# Swaps in a minibinder against a DUF4388 domain-containing protein

The target is a DUF4388 domain-containing protein from Cyanobacteriota.

Target sequence: MKQENELPFGSDILADLQRGKLMIVNARKRNGLILYKDFHAEFAGPGSAVGGSFDMACQRVLPVGNFSLLEPESDEDRQKAYLIRRQWIRFTKQVTDEPQPIQRAQKILTQFEAFFDAQTVAQMPDEAFARLVGVLPQTVHMVRRSGGDSDGSRR

Starting binder sequence: DDDEEEEEAIEERILELLKAIVELEDGDFDEEKAEKVFKELKELLEELAAEDDDDDDDESSAEAMIVEMLLFNLQELMKWKRRRARRRR

All structures and changes in binding described here are computed, not measured.

Trial 1. The binder takes the swap E25N, and its predicted affinity matches that of the starting design, which remains the incumbent (the best design so far). E25 forms salt bridges with target R86 and R90 and a hydrogen bond to Q87, whereas N25 only rests against R90. Those polar contacts appear dispensable.

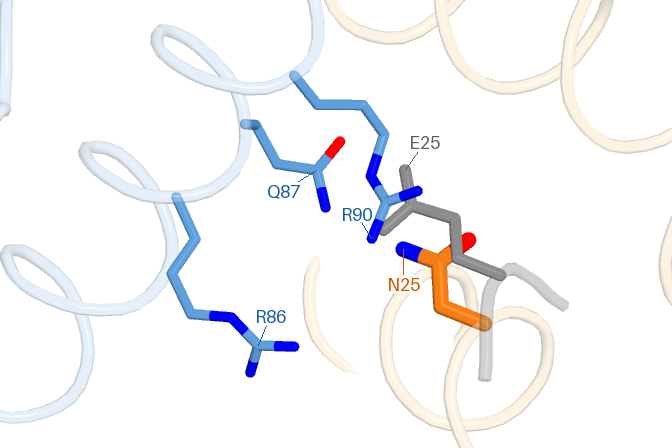
E25N beside target R86, Q87 and R90, with the old side chain in gray, the new one in orange and target residues in blue. The close-ups each come from a single predicted structure, whose polar contacts are dashed; the text goes by what most predictions agree on, which may be fewer bonds.

Trial 2. For I14G, E25W and N73I together, predicted affinity falls far below the incumbent's. The variant cannot be placed reliably on the target, so its contacts are unknown. Isoleucine cannot reproduce N73's hydrogen bonds to target Q87, glycine may weaken binder helix 1, and tryptophan adds bulk near target R90. Any of these could contribute.

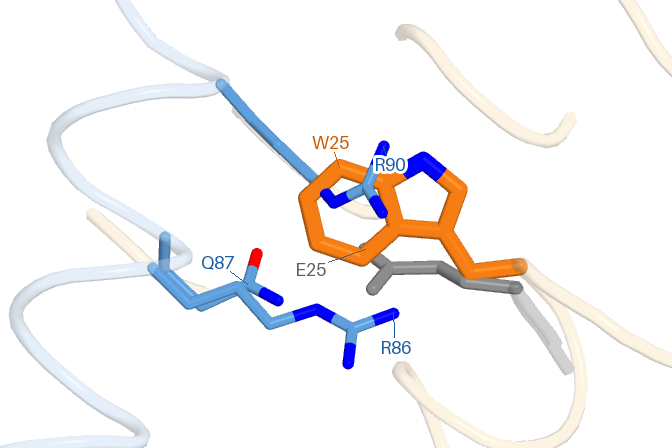
E25W laid onto the earlier design's pose, with target R86, Q87 and R90.

Trial 3. As far as predicted binding goes, combining I21Q, E25D and F72T is detrimental. Binder position 21 only grazes target Q87 either way, and D25 loses the salt bridge to target R86. The F72 ring lies against target F91, Q94 and Q111, while the smaller threonine reaches only F91. The trial does not separate these losses.

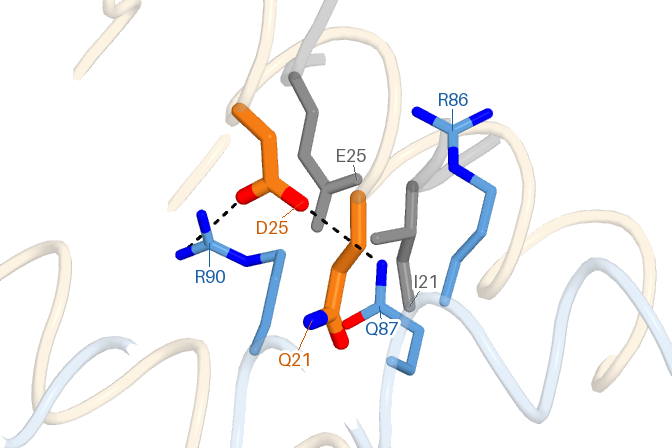
E25D and I21Q with target R86, Q87 and R90.

Trial 4. The sequence containing W80F is predicted to bind about as tightly as the incumbent and is not kept. Phenylalanine settles against target D97, which tryptophan hardly reaches, but an aromatic ring probably gains little beside a carboxylate.

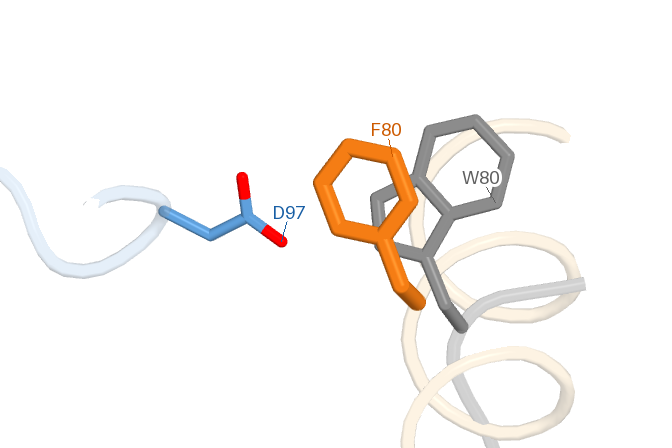
W80F with target D97.

Trial 5. The computed affinity of the E25D variant comes out behind the incumbent's. The shorter acid keeps the salt bridge to target R90 but loses R86 and Q87. N25 gives up those same contacts at no cost, so they do not explain the decline. This swap alone could account for the result of trial 3.

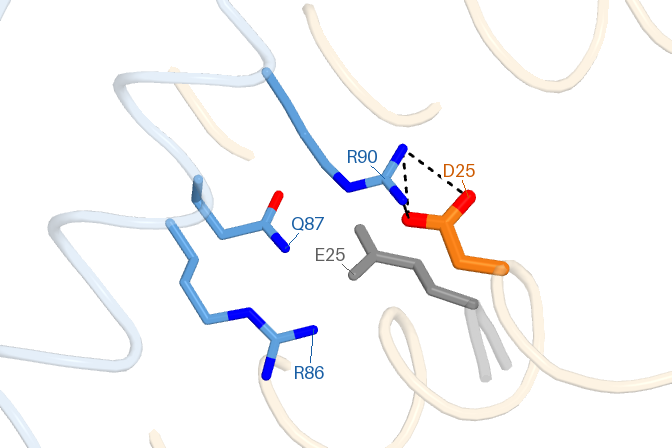
E25D with target R86, Q87 and R90.

Trial 6. With N73Y in place, the binder is predicted to underperform the incumbent by a wide margin. N73, on binder helix 3, hydrogen-bonds to both the backbone and side chain of target Q87. Tyrosine touches target Q87, R90, F91 and Q94 but makes neither bond, and binder E25 also loses its bond to Q87. A small amide seems to suit this spot much better than a bulky ring.

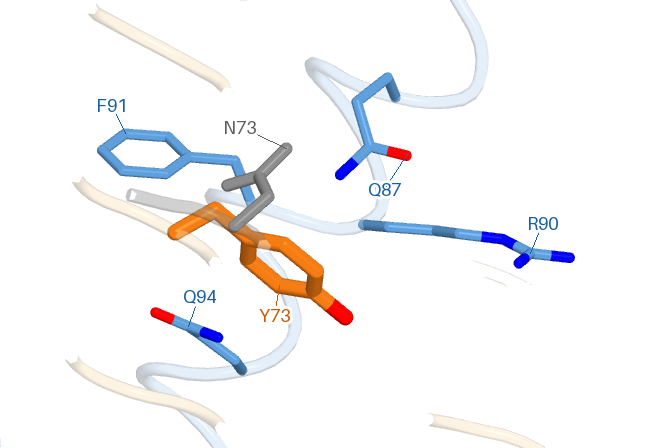
N73Y with target Q87, R90, F91 and Q94.

Trial 7. The binder takes E68M, and predicted affinity rises above the incumbent's. E68, on helix 3, has no stable partner, whereas methionine lies against target F115. A flexible nonpolar chain probably covers that ring better than a charged one can, although contacts also shift elsewhere. This variant becomes the incumbent.

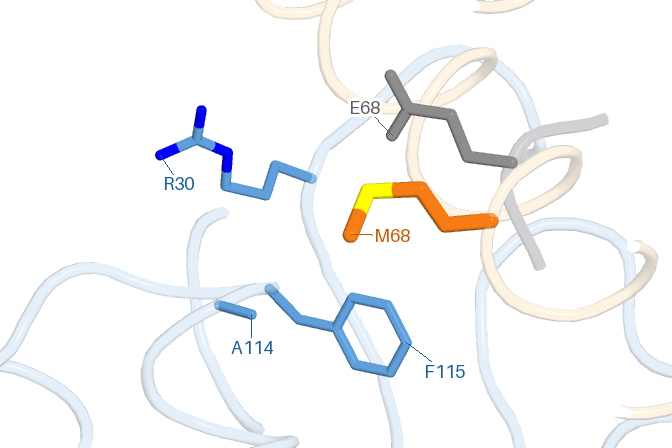
E68M with target R30, A114 and F115.

Trial 8. For L18F, A62P and N73D together, computed affinity drops sharply from the incumbent's, and no reliable bound structure emerges. Phenylalanine may crowd target L83 and I84, proline may distort binder helix 3 beside target R28 and K29, and aspartate lacks the amide hydrogens that N73 can offer target Q87. No single cause can be assigned.

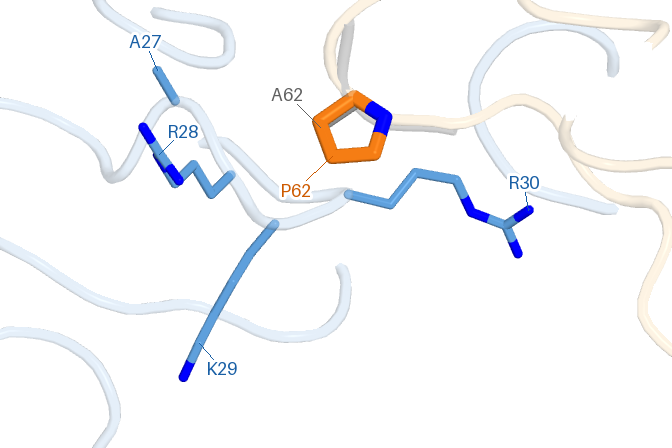
A62P with target A27, R28, K29 and R30.

Trial 9. As far as predicted binding goes, D58E is neutral. The longer acid, on helix 3, keeps the hydrogen bond to target N66, adds one to the backbone of R30, and lies along K29 and R30. The extra contacts bring no clear benefit, and the incumbent stays.

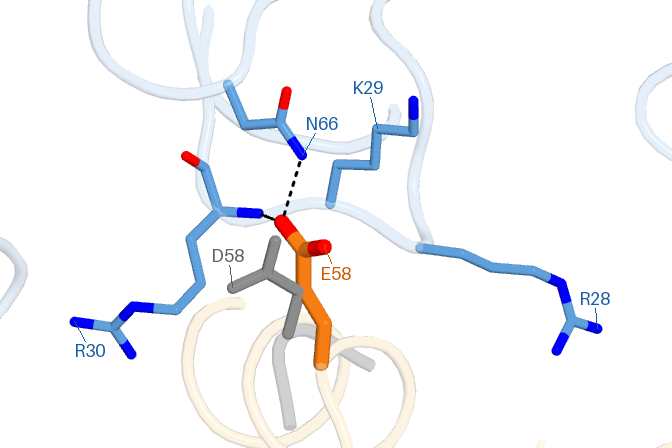
D58E with target R28, K29, R30 and N66.

Trial 10. The sequence containing L70I is expected to bind with essentially unchanged tightness, so the incumbent stands. Both isomers rest against target Q87, which suggests that this helix 3 position tolerates a change in branching.

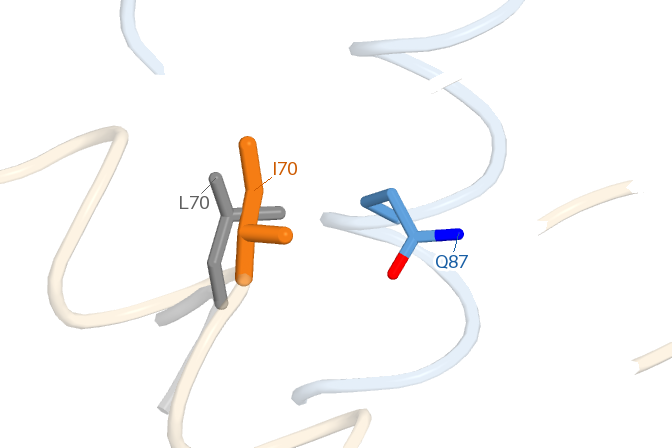
L70I with target Q87.

Trial 11. The modelled affinity of the variant with D26L, N73S and L77I comes out behind the incumbent's. L26 gives up a salt bridge to target R86, while I77 gains contact with target R90. S73 still hydrogen-bonds to target Q87 but loses the bond to its backbone and the contact with F91. That loss is a plausible cause, though the other swaps may share in it.

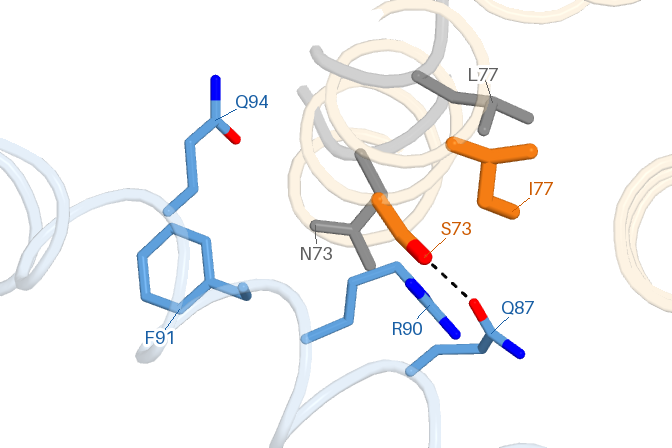
N73S and L77I with target Q87, R90, F91 and Q94.

Trial 12. With I21V in place, the binder matches the incumbent in predicted affinity, and the swap is not kept. Either side chain only brushes target Q87 from helix 1, so trimming one carbon probably changes little.

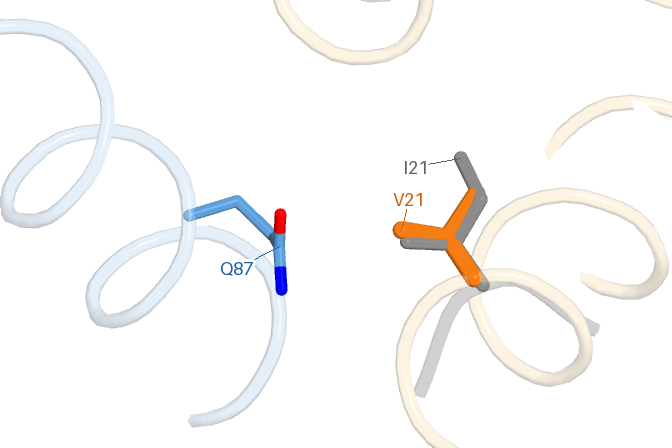
I21V with target Q87.

Trial 13. The binder takes F72A, N73Q and L77A, and predicted affinity decreases relative to the incumbent. A72 retains contact with target F91 but loses Q94 and K107. Q73 hydrogen-bonds to target Q87 and Q94 but misses the Q87 backbone, and A77 scarcely meets the target. The missing ring and the longer amide could both matter.

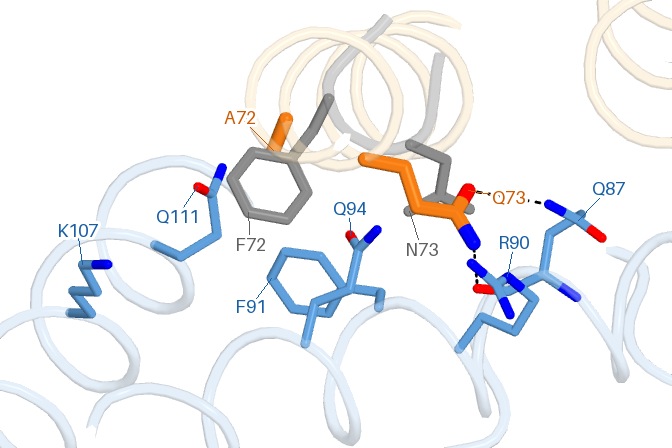
N73Q and F72A with target Q87, R90, F91, Q94, K107 and Q111.

Trial 14. For E7D, E25A and E76A together, computed affinity stays level with the incumbent's, and none is carried forward. D7 lets go of target R28, A25 has no lasting contact, and A76 still touches target Q94. As in trial 1, the salt bridges from binder E25 to target R86 and R90 look expendable.

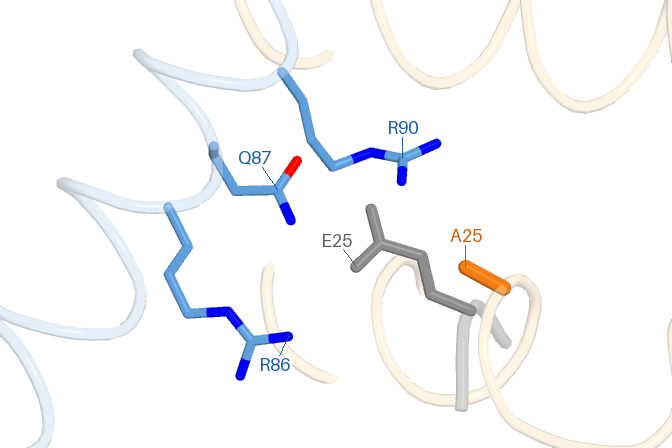
E25A with target R86, Q87 and R90.

Trial 15. As far as predicted binding goes, combining D58E, S61K and E63F on helix 3 is beneficial, and all three enter the incumbent. E58 repeats its contacts from trial 9. K61 trades serine's hydrogen bond to target R30 for packing against it, despite their like charges. F63 lies against target R28, whereas E63 only skims target A27. Since D58E alone is neutral, the gain probably involves one or both of the other swaps. Aromatic rings often pair well with arginine, but F63 is not tested alone.

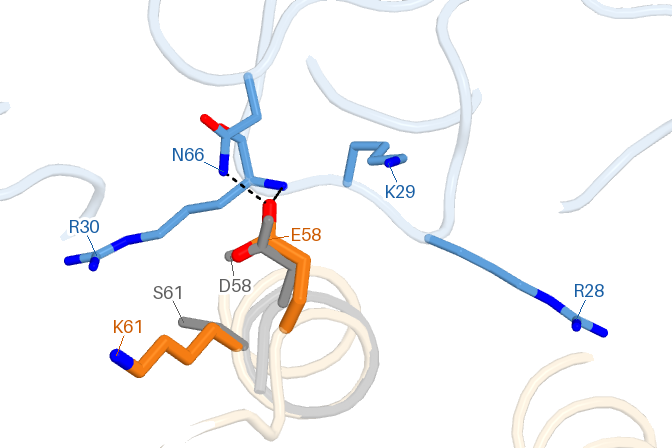
D58E and S61K with target R28, K29, R30 and N66.

Trial 16. The sequence containing E25Q is predicted to bind about as tightly as the incumbent, which stays. Glutamine keeps the hydrogen bond to target Q87 and the packing against R90 but loses the salt bridge, again suggesting that charge is optional here.

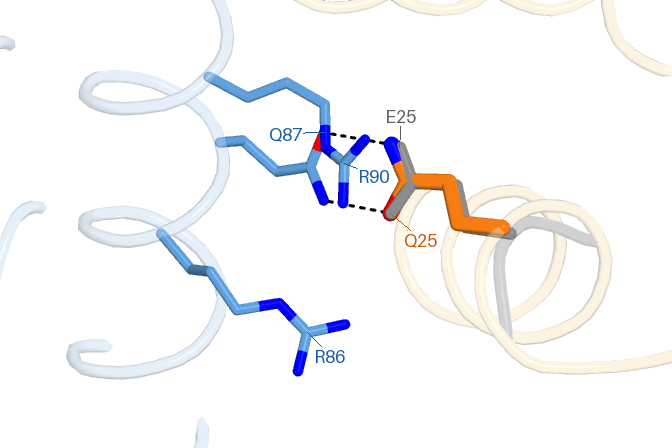
E25Q with target R86, Q87 and R90.

Trial 17. The computed affinity of the variant with E25Q, D30S and A62G comes out even with the incumbent's, and it is not adopted. Q25 behaves as before, and binder loop position 30 has no lasting contact either way. A62 rests against target R28 and K29, while G62 makes a backbone-to-backbone hydrogen bond with R28. Binder F63 and I66 gain contacts with target A27, but binder E58 loses its bond to the target R30 backbone, so gains and losses may cancel.

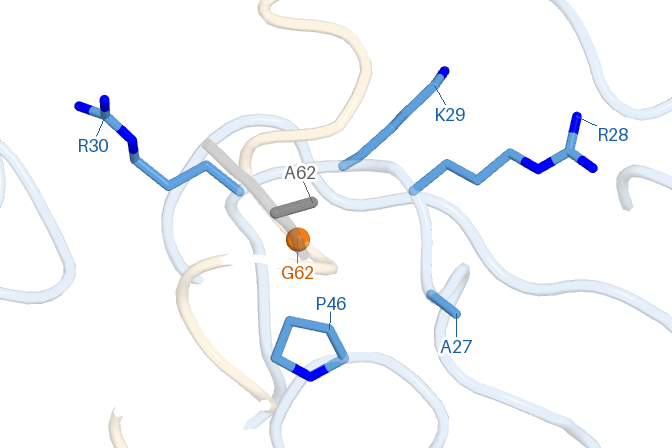
A62G with target A27, R28, K29, R30 and P46.

The best design overall comes from trial 15 and carries D58E, S61K, E63F and E68M. It is predicted to bind far better than the starting design, and its interface is modelled with confidence.

Final binder sequence: DDDEEEEEAIEERILELLKAIVELEDGDFDEEKAEKVFKELKELLEELAAEDDDDDDEESKAFAMIVMMLLFNLQELMKWKRRRARRRR

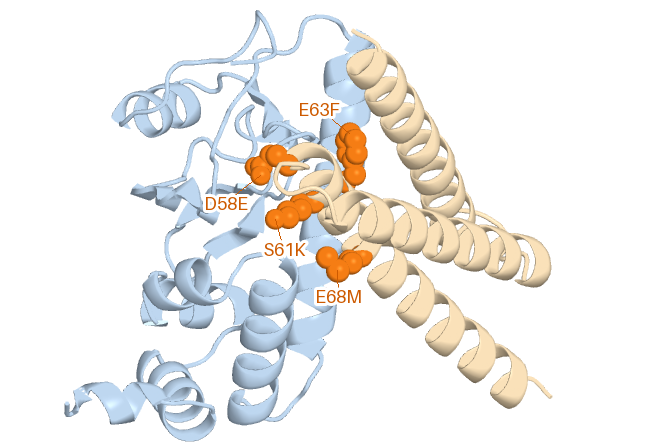
The final complex, with the target in pale blue, the binder in pale orange and side chains that differ from the start as orange spheres.

The predictions favor a binder whose helix 3 lays nonpolar side chains over the target's aromatic residues. Binder M65, M68, M69 and F72 together cover target F43, W88, F91, F115 and F116. Only M68 is supported by a single swap: M65 and M69 are never varied, and F72 is shrunk only alongside other changes. Next to this patch, the predictions favor asparagine at binder position 73, where it bonds to both the backbone and side chain of target Q87. Against the target's basic R28 to R30 loop, they favor binder E58, K61 and F63 as a set, with a small residue at 62.

On helix 1, binder L15 and L18 add packing against target K80, L83 and I84. Binder position 25 needs no charge and accepts glutamate, asparagine or glutamine, though aspartate there is best avoided. The predictions also argue against replacing N73, since every variant that does so fares worse and tyrosine alone is very costly. Glycine at binder position 14, proline at 62 and small residues at 72 remain suspect, with the caveat that each appears only in combination.